# Side-chain swaps in a minibinder against a bacterial hexapeptide transferase

The target is a bacterial transferase hexapeptide (six repeat-containing) protein.

Target sequence: MGGKGGITIGRNVVLSKFVTIETAGLDLAEGPPYNHHIAKPIFIEDGVWIGTNSSVLSGITIGKNSIIGAGVVVTKDIPANSIIVGLGNRNLK

Starting binder sequence: DEIERLAEELMKMSLEELREKINSPDAKEKAAAIFAIARLYKERKGIPINVIIVSNDEEFKREMKRLIQRFAKALGEDEKEFVTIILEDAQ

The predicted pose of the binder on its target:
Amino acid sequence: MGGKGGITIGRNVVLSKFVTIETAGLDLAEGPPYNHHIAKPIFIEDGVWIGTNSSVLSGITIGKNSIIGAGVVVTKDIPANSIIVGLGNRNLK
Amino acid sequence: DEIERLAEELMKMSLEELREKINSPDAKEKAAAIFAIARLYKERKGIPINVIIVSNDEEFKREMKRLIQRFAKALGEDEKEFVTIILEDAQ
């Protein structure tokens, strides 16, 4: 465990170029002033592959052996053995 | 016929090669790669795979689902045995 707001990466994980892993975020639901920071841990389990220019937001768990396509922003937990892709044909590099 | 040829070609590819194909701008190639990966997971692990298609384009999401189902039919498979297709909006 990497401590509060840490990032835990399992075995055989591949992070492609320009992958962003966000461990902290503002809690906008509280309204102004926006000074509430939420540091939630991120877990990237064994065998996960994350494509180029993808982002993983705070508090996300990506289940084992899952494949994240290029240019995907992961905003929800991903179950094990999943393929997540976006349209991305105009939003991918 | 085109669907069958594409499915057969991608089913011969390695997982590494297929992972690049899931990013294809061509919807048919993207769907074929997703299906091929799902079938590899079934064959090697006996585990159904979730396919999560994230887009605000409703027609794209439905077309991808339709294409994956067409690939399964072309290969004599019932996709519901090893693929769960989930359609989500992009953030």

All structures here are computed, and every effect on binding is a prediction drawn from them, not a measurement.

## Mutant 1: D1S, I3L, F60K

The starting binder is the first template. Its D1 and I3 make no lasting target contact, while F60, in helix 4, rests on target L87.

These swaps are predicted to benefit binding, and the mutant becomes the template. K60 only grazes target L87 and N89, but binder K30, I53 and S55 now meet L87, while binder I34 leaves target I83. Removing the ring may let other side chains gather around L87, although no swap is tested alone.

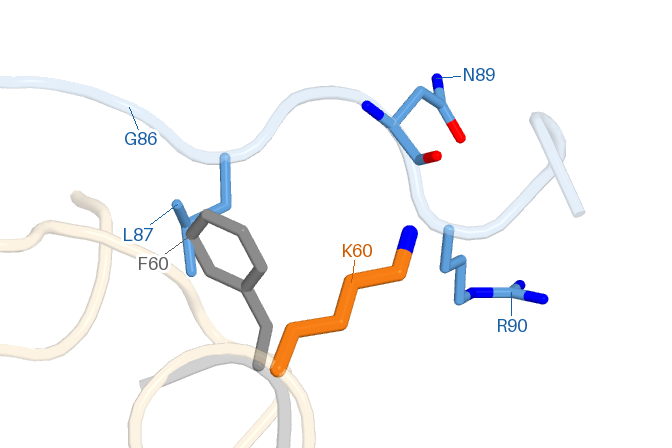
F60K near target G86, L87, N89 and R90, with the old side chain gray, the new one orange and target residues blue. The close-ups each come from a single predicted structure, whose polar contacts are dashed; the text counts only contacts that most of the models share.

## Mutant 2: K30H, S55W, Q91T

Binder K30 hydrogen-bonds to the backbone of target G86 and, like binder S55, lies against target L87. Binder Q91 touches target T75.

With these swaps, the target is expected to be held much more weakly. H30 shifts to target V85 and R90 without the hydrogen bond, W55 covers target L87 and G88, and T91 makes no lasting contact. Binder helix 2 loses contacts with target I67, A70 and V85, suggesting that the new rings displace the binder.

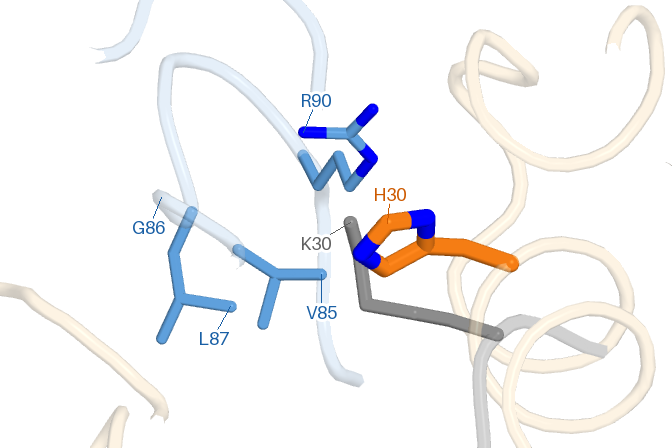
K30H beside target V85, G86, L87 and R90.

## Mutant 3: K30R, V54A, K60F

Binder K30 contacts target G86 and L87, and K60 grazes target L87 and N89. V54, in binder strand 1, rests on target I84 and pairs with the V85 backbone.

Predicted binding is lower for this mutant. R30 keeps the G86 bond and A54 keeps its contacts. F60 spreads over target G86, L87 and L92, while binder R30, I53, S55 and M64 lose their packing on L87. The ring may crowd out its neighbours.

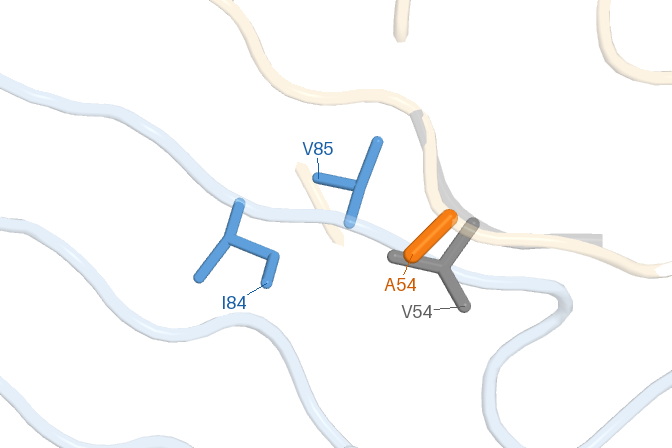
V54A beside target I84 and V85.

## Mutant 4: I34L, V51S, V54L

Binder I34 leans on target V85, V51 brushes target I83, and V54 contacts target I84 and V85.

This mutant's modelled engagement with the target likely fades sharply. No reliable bound arrangement emerges, so new contacts cannot be assigned. All the swaps remove β-branched residues, and losing the strand-favoring valines may unsettle strand 1.

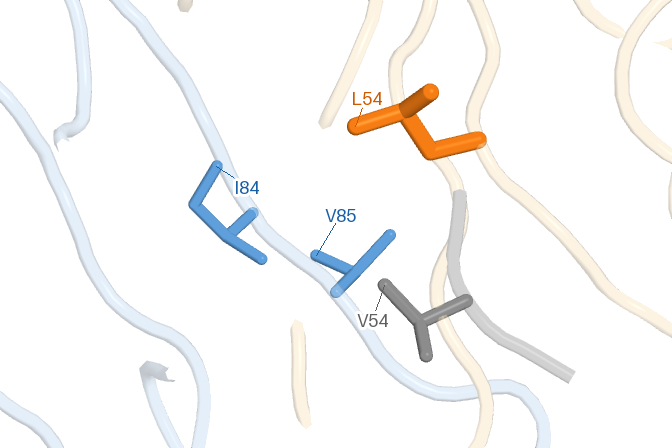
V54L laid onto the template's pose, beside target I84 and V85.

## Mutant 5: I47A, I49K, I52T

Binder I47 grazes target N81, and I49 sits against target N81 and I83. Binder I52 pairs with the backbone of target I83 and V85 and rests on I84.

The predicted change in binding is a decrease. A47 and T52 keep their predecessors' contacts, but K49 disengages, and binder N50 loses its hydrogen bonds to target N81 and S82. Replacing hydrophobic side chains with polar ones plausibly frays this end of the paired strands.

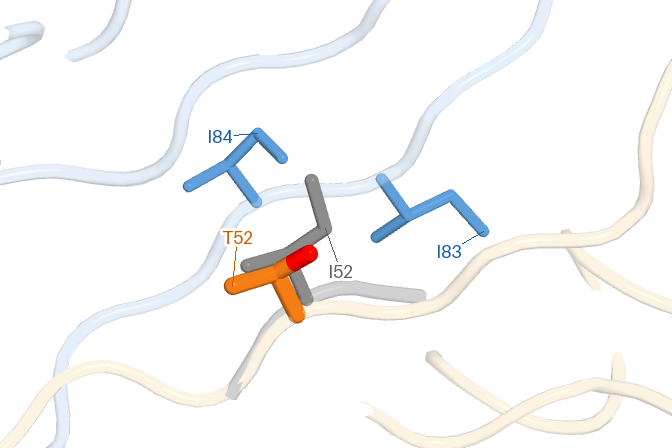
I52T beside target I83 and I84.

## Mutant 6: I52L, V54L, K61A

Binder I52 and V54 both lie on target I84 and bond to its strand through the backbone. Binder K61 rests on target L87.

The template is predicted to be by far the better binder. Both leucines keep the pairing, but A61 hardly reaches L87, and the hydrogen bonds from binder K30 to target G86 and binder N50 to target S82 disappear. Leucine branches farther from the backbone and may fit poorly around I84.

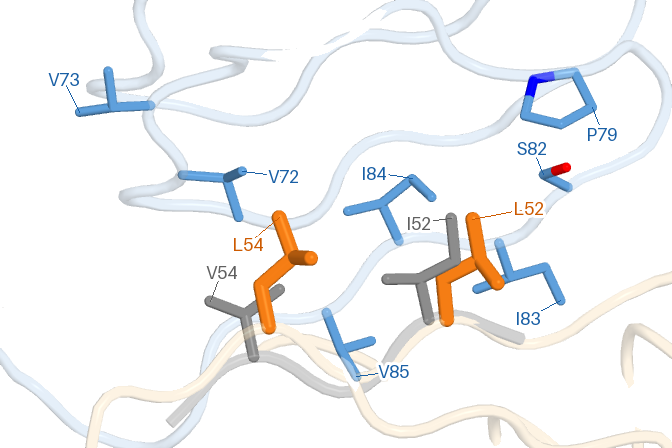
I52L and V54L near target V72, S82, I83, I84 and V85.

## Mutant 7: N50M, I53M, V54S

Binder N50 pairs with the backbone of target N81 and I83 and hydrogen-bonds to S82. Binder I53 touches target L87, and V54 contacts target I84 and V85.

For modelled binding, these swaps are very harmful. M50 reaches target P79 but cannot make the S82 bond, and M53 stays on L87. S54 trades I84 for target V72 and adds backbone pairing with L87, while binder I22 leaves V85. The extra pairing apparently cannot offset the lost side-chain interactions.

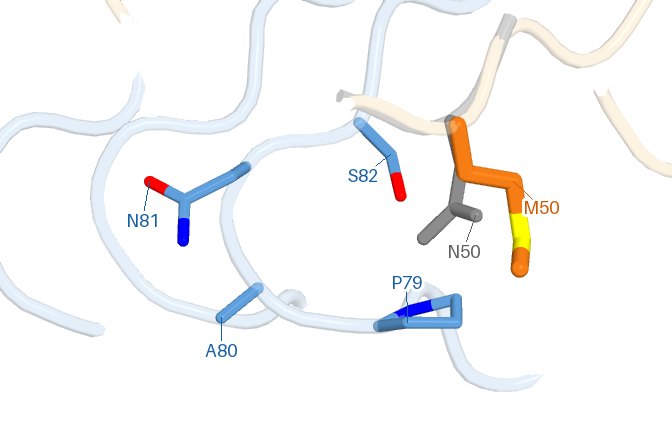
N50M beside target P79, A80, N81 and S82.

## Mutant 8: R19S, Y41L, F82V

Binder R19 lies across target W49 and I67. Binder Y41 contacts target N65 and N81 and hydrogen-bonds to the N65 backbone, while F82 has no lasting target contact.

Should these swaps be adopted, a weaker hold on the target is expected. S19 retains only W49, L41 moves to target I83, V82 stays off the interface, and binder N50 loses its bond to target S82. Serine is probably too short to cover the hydrophobic W49 and I67 patch.

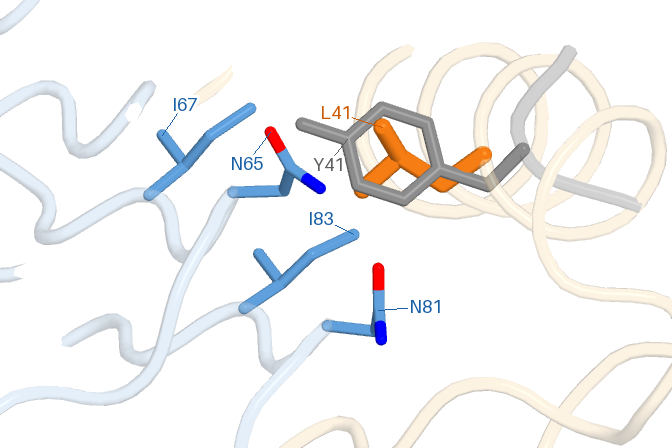
Y41L among target N65, I67, N81 and I83.

## Mutant 9: R19K, Y41L, Q91N

Binder R19 covers target W49 and I67, Y41 engages target N65 and N81, and Q91 touches target T75.

Predicted binding is about steady, and the template is retained. K19 preserves the arginine's contacts, whereas L41 merely brushes target I67 and N91 disengages. Y41L is thus tolerable here, which points toward the shortened residue 19 as a cause in mutant 8, though the remaining swaps also differ.

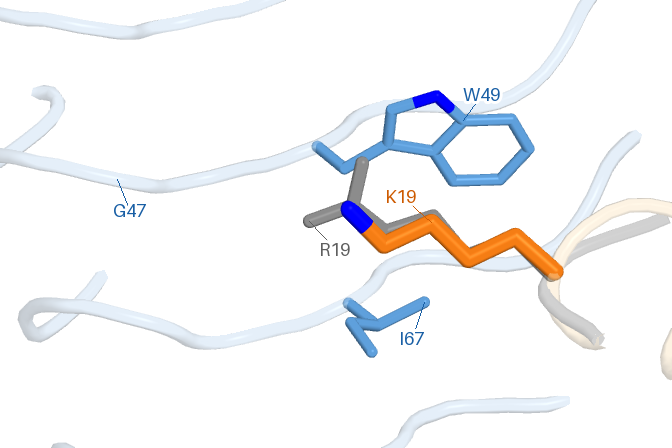
R19K beside target G47, W49 and I67.

## Mutant 10: K45D, K60F, E88Y

All these binder residues make only glancing contact: K45 with target N65 and N81, K60 with target L87 and N89, and E88 with target K76.

The mutant's computed engagement likely fades. D45 loses contact and Y88 still only skims K76. F60 settles on L87 as binder K30, I53 and M64 leave it, echoing mutant 3 and again suggesting competition for that leucine.

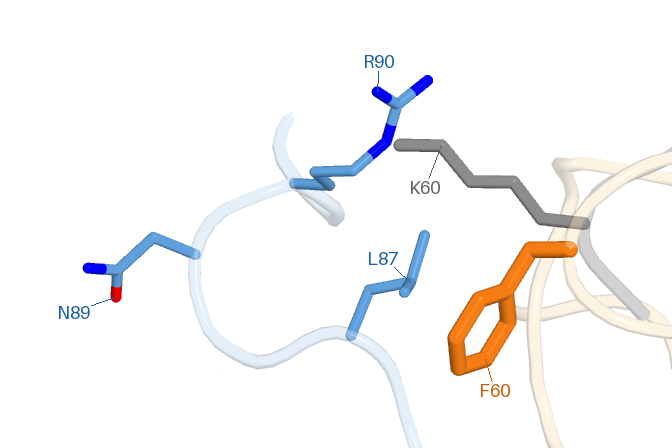
K60F near target L87, N89 and R90.

## Mutant 11: K45Y, I47E, I53L

Binder K45, in helix 3, grazes target N65 and N81, and I47 grazes N81. Binder I53 rests on target L87.

The predicted change in binding is an increase, and this mutant becomes the template. Y45 lies against both asparagines and hydrogen-bonds to N65. E47 has no lasting contact, and L53 only skims target V85 and L87. Binder K60 gains L87, while S55 leaves it and K30 loses its bond to target G86. Tyrosine, with a flat ring and a hydroxyl suited to amides, is the likeliest contributor, but is not isolated.

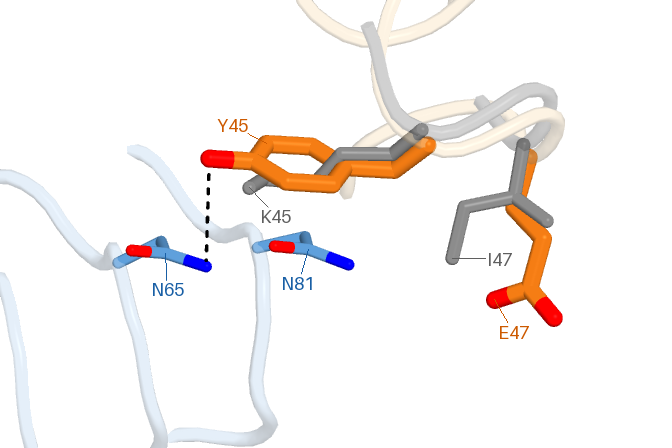
K45Y and I47E beside target N65 and N81.

## Mutant 12: Y45K, N50D, K61T

Binder Y45 engages target N65 and N81, N50 bonds to target N81, S82 and I83, and K61 rests on target L87.

The new template is expected to remain the better binder. K45 keeps only N81, D50 keeps only the I83 backbone pairing, and T61 stays on L87. Aspartate lacks asparagine's side-chain donor and brings a charge, which may add to the cost of losing the tyrosine.

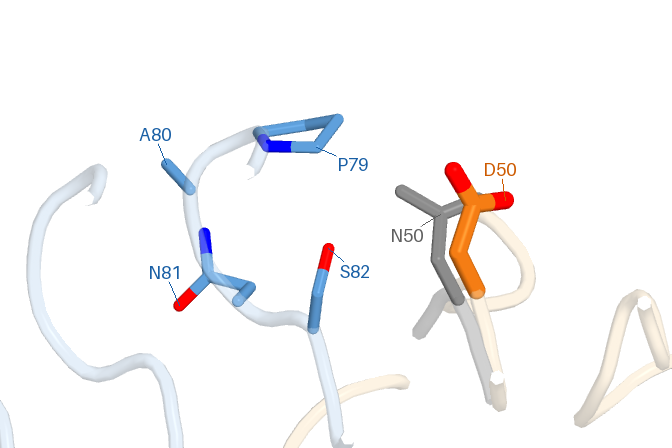
N50D beside target P79, A80, N81 and S82.

## Mutant 13: I22M, D57E, K61E

Binder I22, in helix 2, sits on target V85. Binder D57 brushes target G88 and N89, and K61 touches target L87.

These swaps are predicted to harm binding greatly. M22 turns toward target I67 and I83, E57 disengages, and E61 stays on L87. Binder I34 and L53 move onto V85, but V54 leaves target I84. Methionine may disturb the hydrophobic packing, although the charge reversal at 61 could also matter.

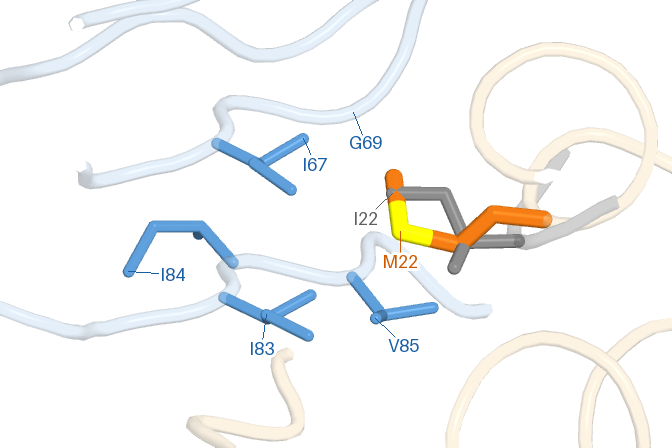
I22M among target I67, G69, I83, I84 and V85.

## Mutant 14: K30Q, Y41M, Y45Q

Binder K30 lies along target V85 and L87. Binder Y41 and Y45 each contact target N81 and hydrogen-bond to N65.

With these swaps, the target is expected to be held more weakly. Q30 keeps only glancing contacts, M41 rests on target N81 and I83, and Q45 hydrogen-bonds to N81. Neither M41 nor Q45 holds N65, a plausible reason for the loss.

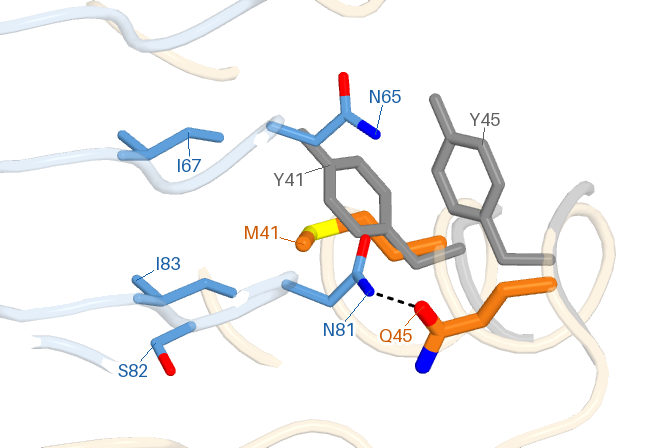
Y41M and Y45Q near target N65, I67, N81 and I83.

## Mutant 15: R19G, I37F, E88R

Binder R19 covers target W49 and I67, I37 sits on target I67 and I83, and E88 forms a salt bridge with target K76.

Computed binding is lower. G19 hardly touches its patch, and R88 exchanges the salt bridge for a bond to the target D77 backbone. F37 keeps its contacts, but both binder Y41 and Y45 lose their bonds to target N65, perhaps because the larger ring nudges helix 3.

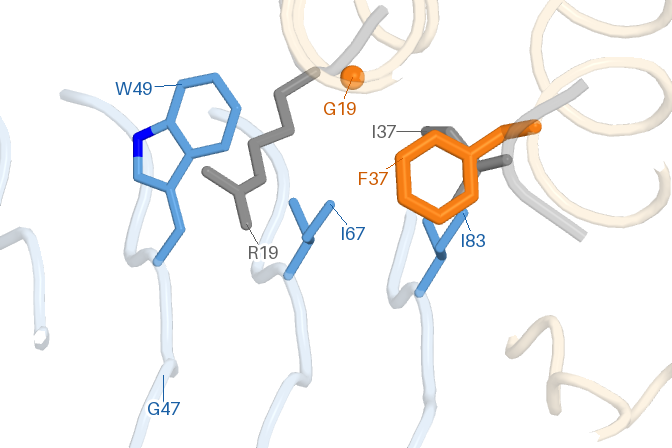
I37F and R19G near target W49, I67 and I83.

## Mutant 16: I22V, Y45K, K60F

Binder I22 rests on target V85, and Y45 engages target N65 and N81. Binder K60 lies against target L87 and hydrogen-bonds to its backbone.

Engagement likely fades in the model. V22 and K45 make only glancing contacts. F60 spreads over target L87, N89, R90 and L92 but cannot supply the hydrogen bond, and its wider footprint apparently does not make up for these losses.

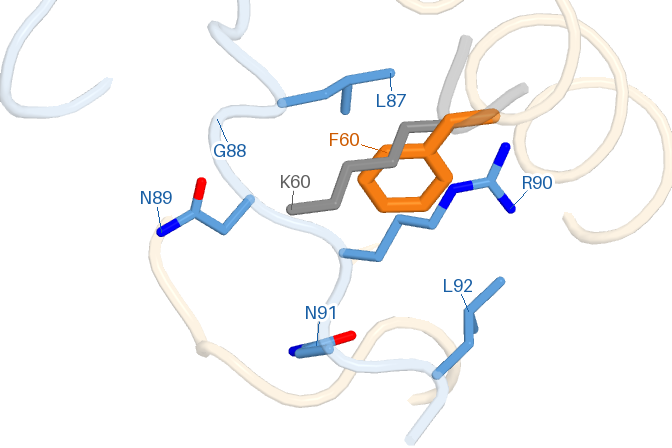
K60F along target L87, G88, N89, R90 and L92.

## Mutant 17: R19W, I22Q, I52L

Binder R19 covers target W49 and I67, I22 touches target V85, and I52 pairs with the target strand over I84.

The predicted change in binding is a large decrease. W19 extends to target G51 and I68, Q22 nearly leaves V85, and L52 keeps its contacts. Binder N23 loses its packing on target A70, and V54 leaves I84. A polar residue beside V85, or leucine's shape at 52, may be responsible.

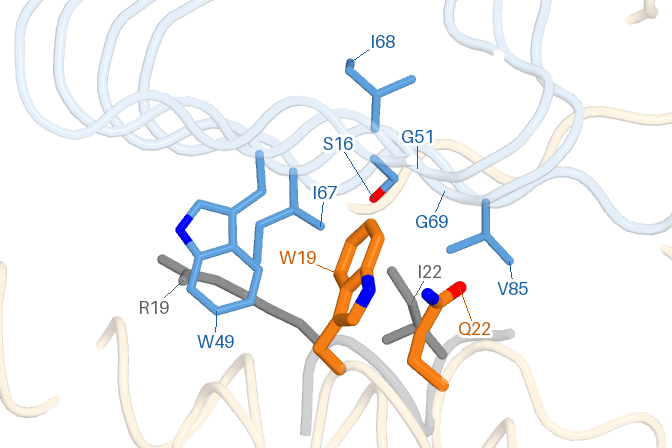
R19W and I22Q near target W49, G51, I67, I68, G69 and V85.

## Mutant 18: E16K, I52L, M64W

Binder E16 has no lasting target contact, I52 pairs with the target strand over I84, and M64 rests on target L87.

The template is predicted to be much the better binder. K16 stays off the interface, and W64 adds target L92, while binder K30 trades L87 for a bond to target G86. L52 keeps its contacts, but binder V54 again leaves I84. Every I52L mutant fares very poorly, which implicates that swap without isolating it.

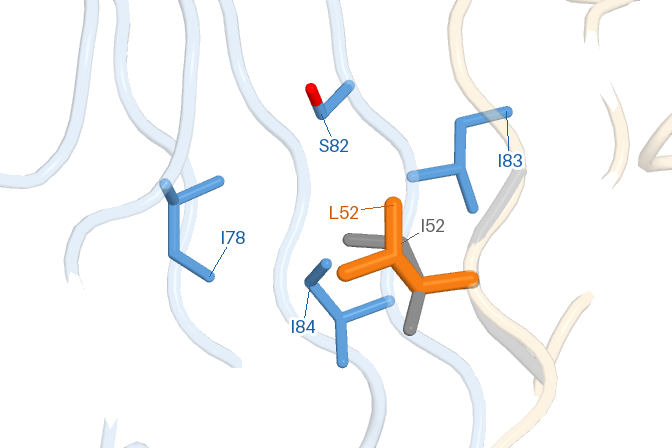
I52L beside target I78, S82, I83 and I84.

## Final design

The best design is mutant 11, which carries D1S, I3L, K45Y, I47E, I53L and F60K. It is predicted to bind far better than the starting design, with a confidently modelled interface.

Final binder sequence: SELERLAEELMKMSLEELREKINSPDAKEKAAAIFAIARLYKERYGEPINVILVSNDEEKKREMKRLIQRFAKALGEDEKEFVTIILEDAQ

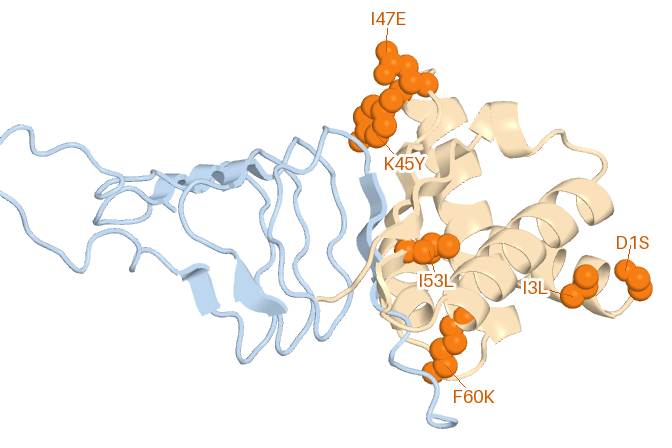
The final complex, with the target pale blue, the binder pale orange and side chains that differ from the start as orange spheres.

## What the target wants from a binder

Because swaps come in groups, each preference is an inference. The predictions favor a binder strand paired with target N81 to L87, with asparagine at 50 to bond S82 and β-branched I52 and V54 over target I84. Hydrophobic binder I22, I37 and I49 cover target V85, I67 and I83, and a long arginine or lysine at 19 spans target W49 and I67.

At one end of the strand, the models favor tyrosine at binder 45, alongside the more replaceable Y41, against target N65 and N81. At the other, they favor flexible binder K30, K60, K61 and M64 sharing target L87. Binder N23 bonds to target A70, and an acidic residue at 88 complements target K76.

The predictions disfavor leucine at binder 52 or 54, phenylalanine at 60, very short side chains at 19, and replacing I22 or N50. Larger rings that add contacts repeatedly accompany losses elsewhere.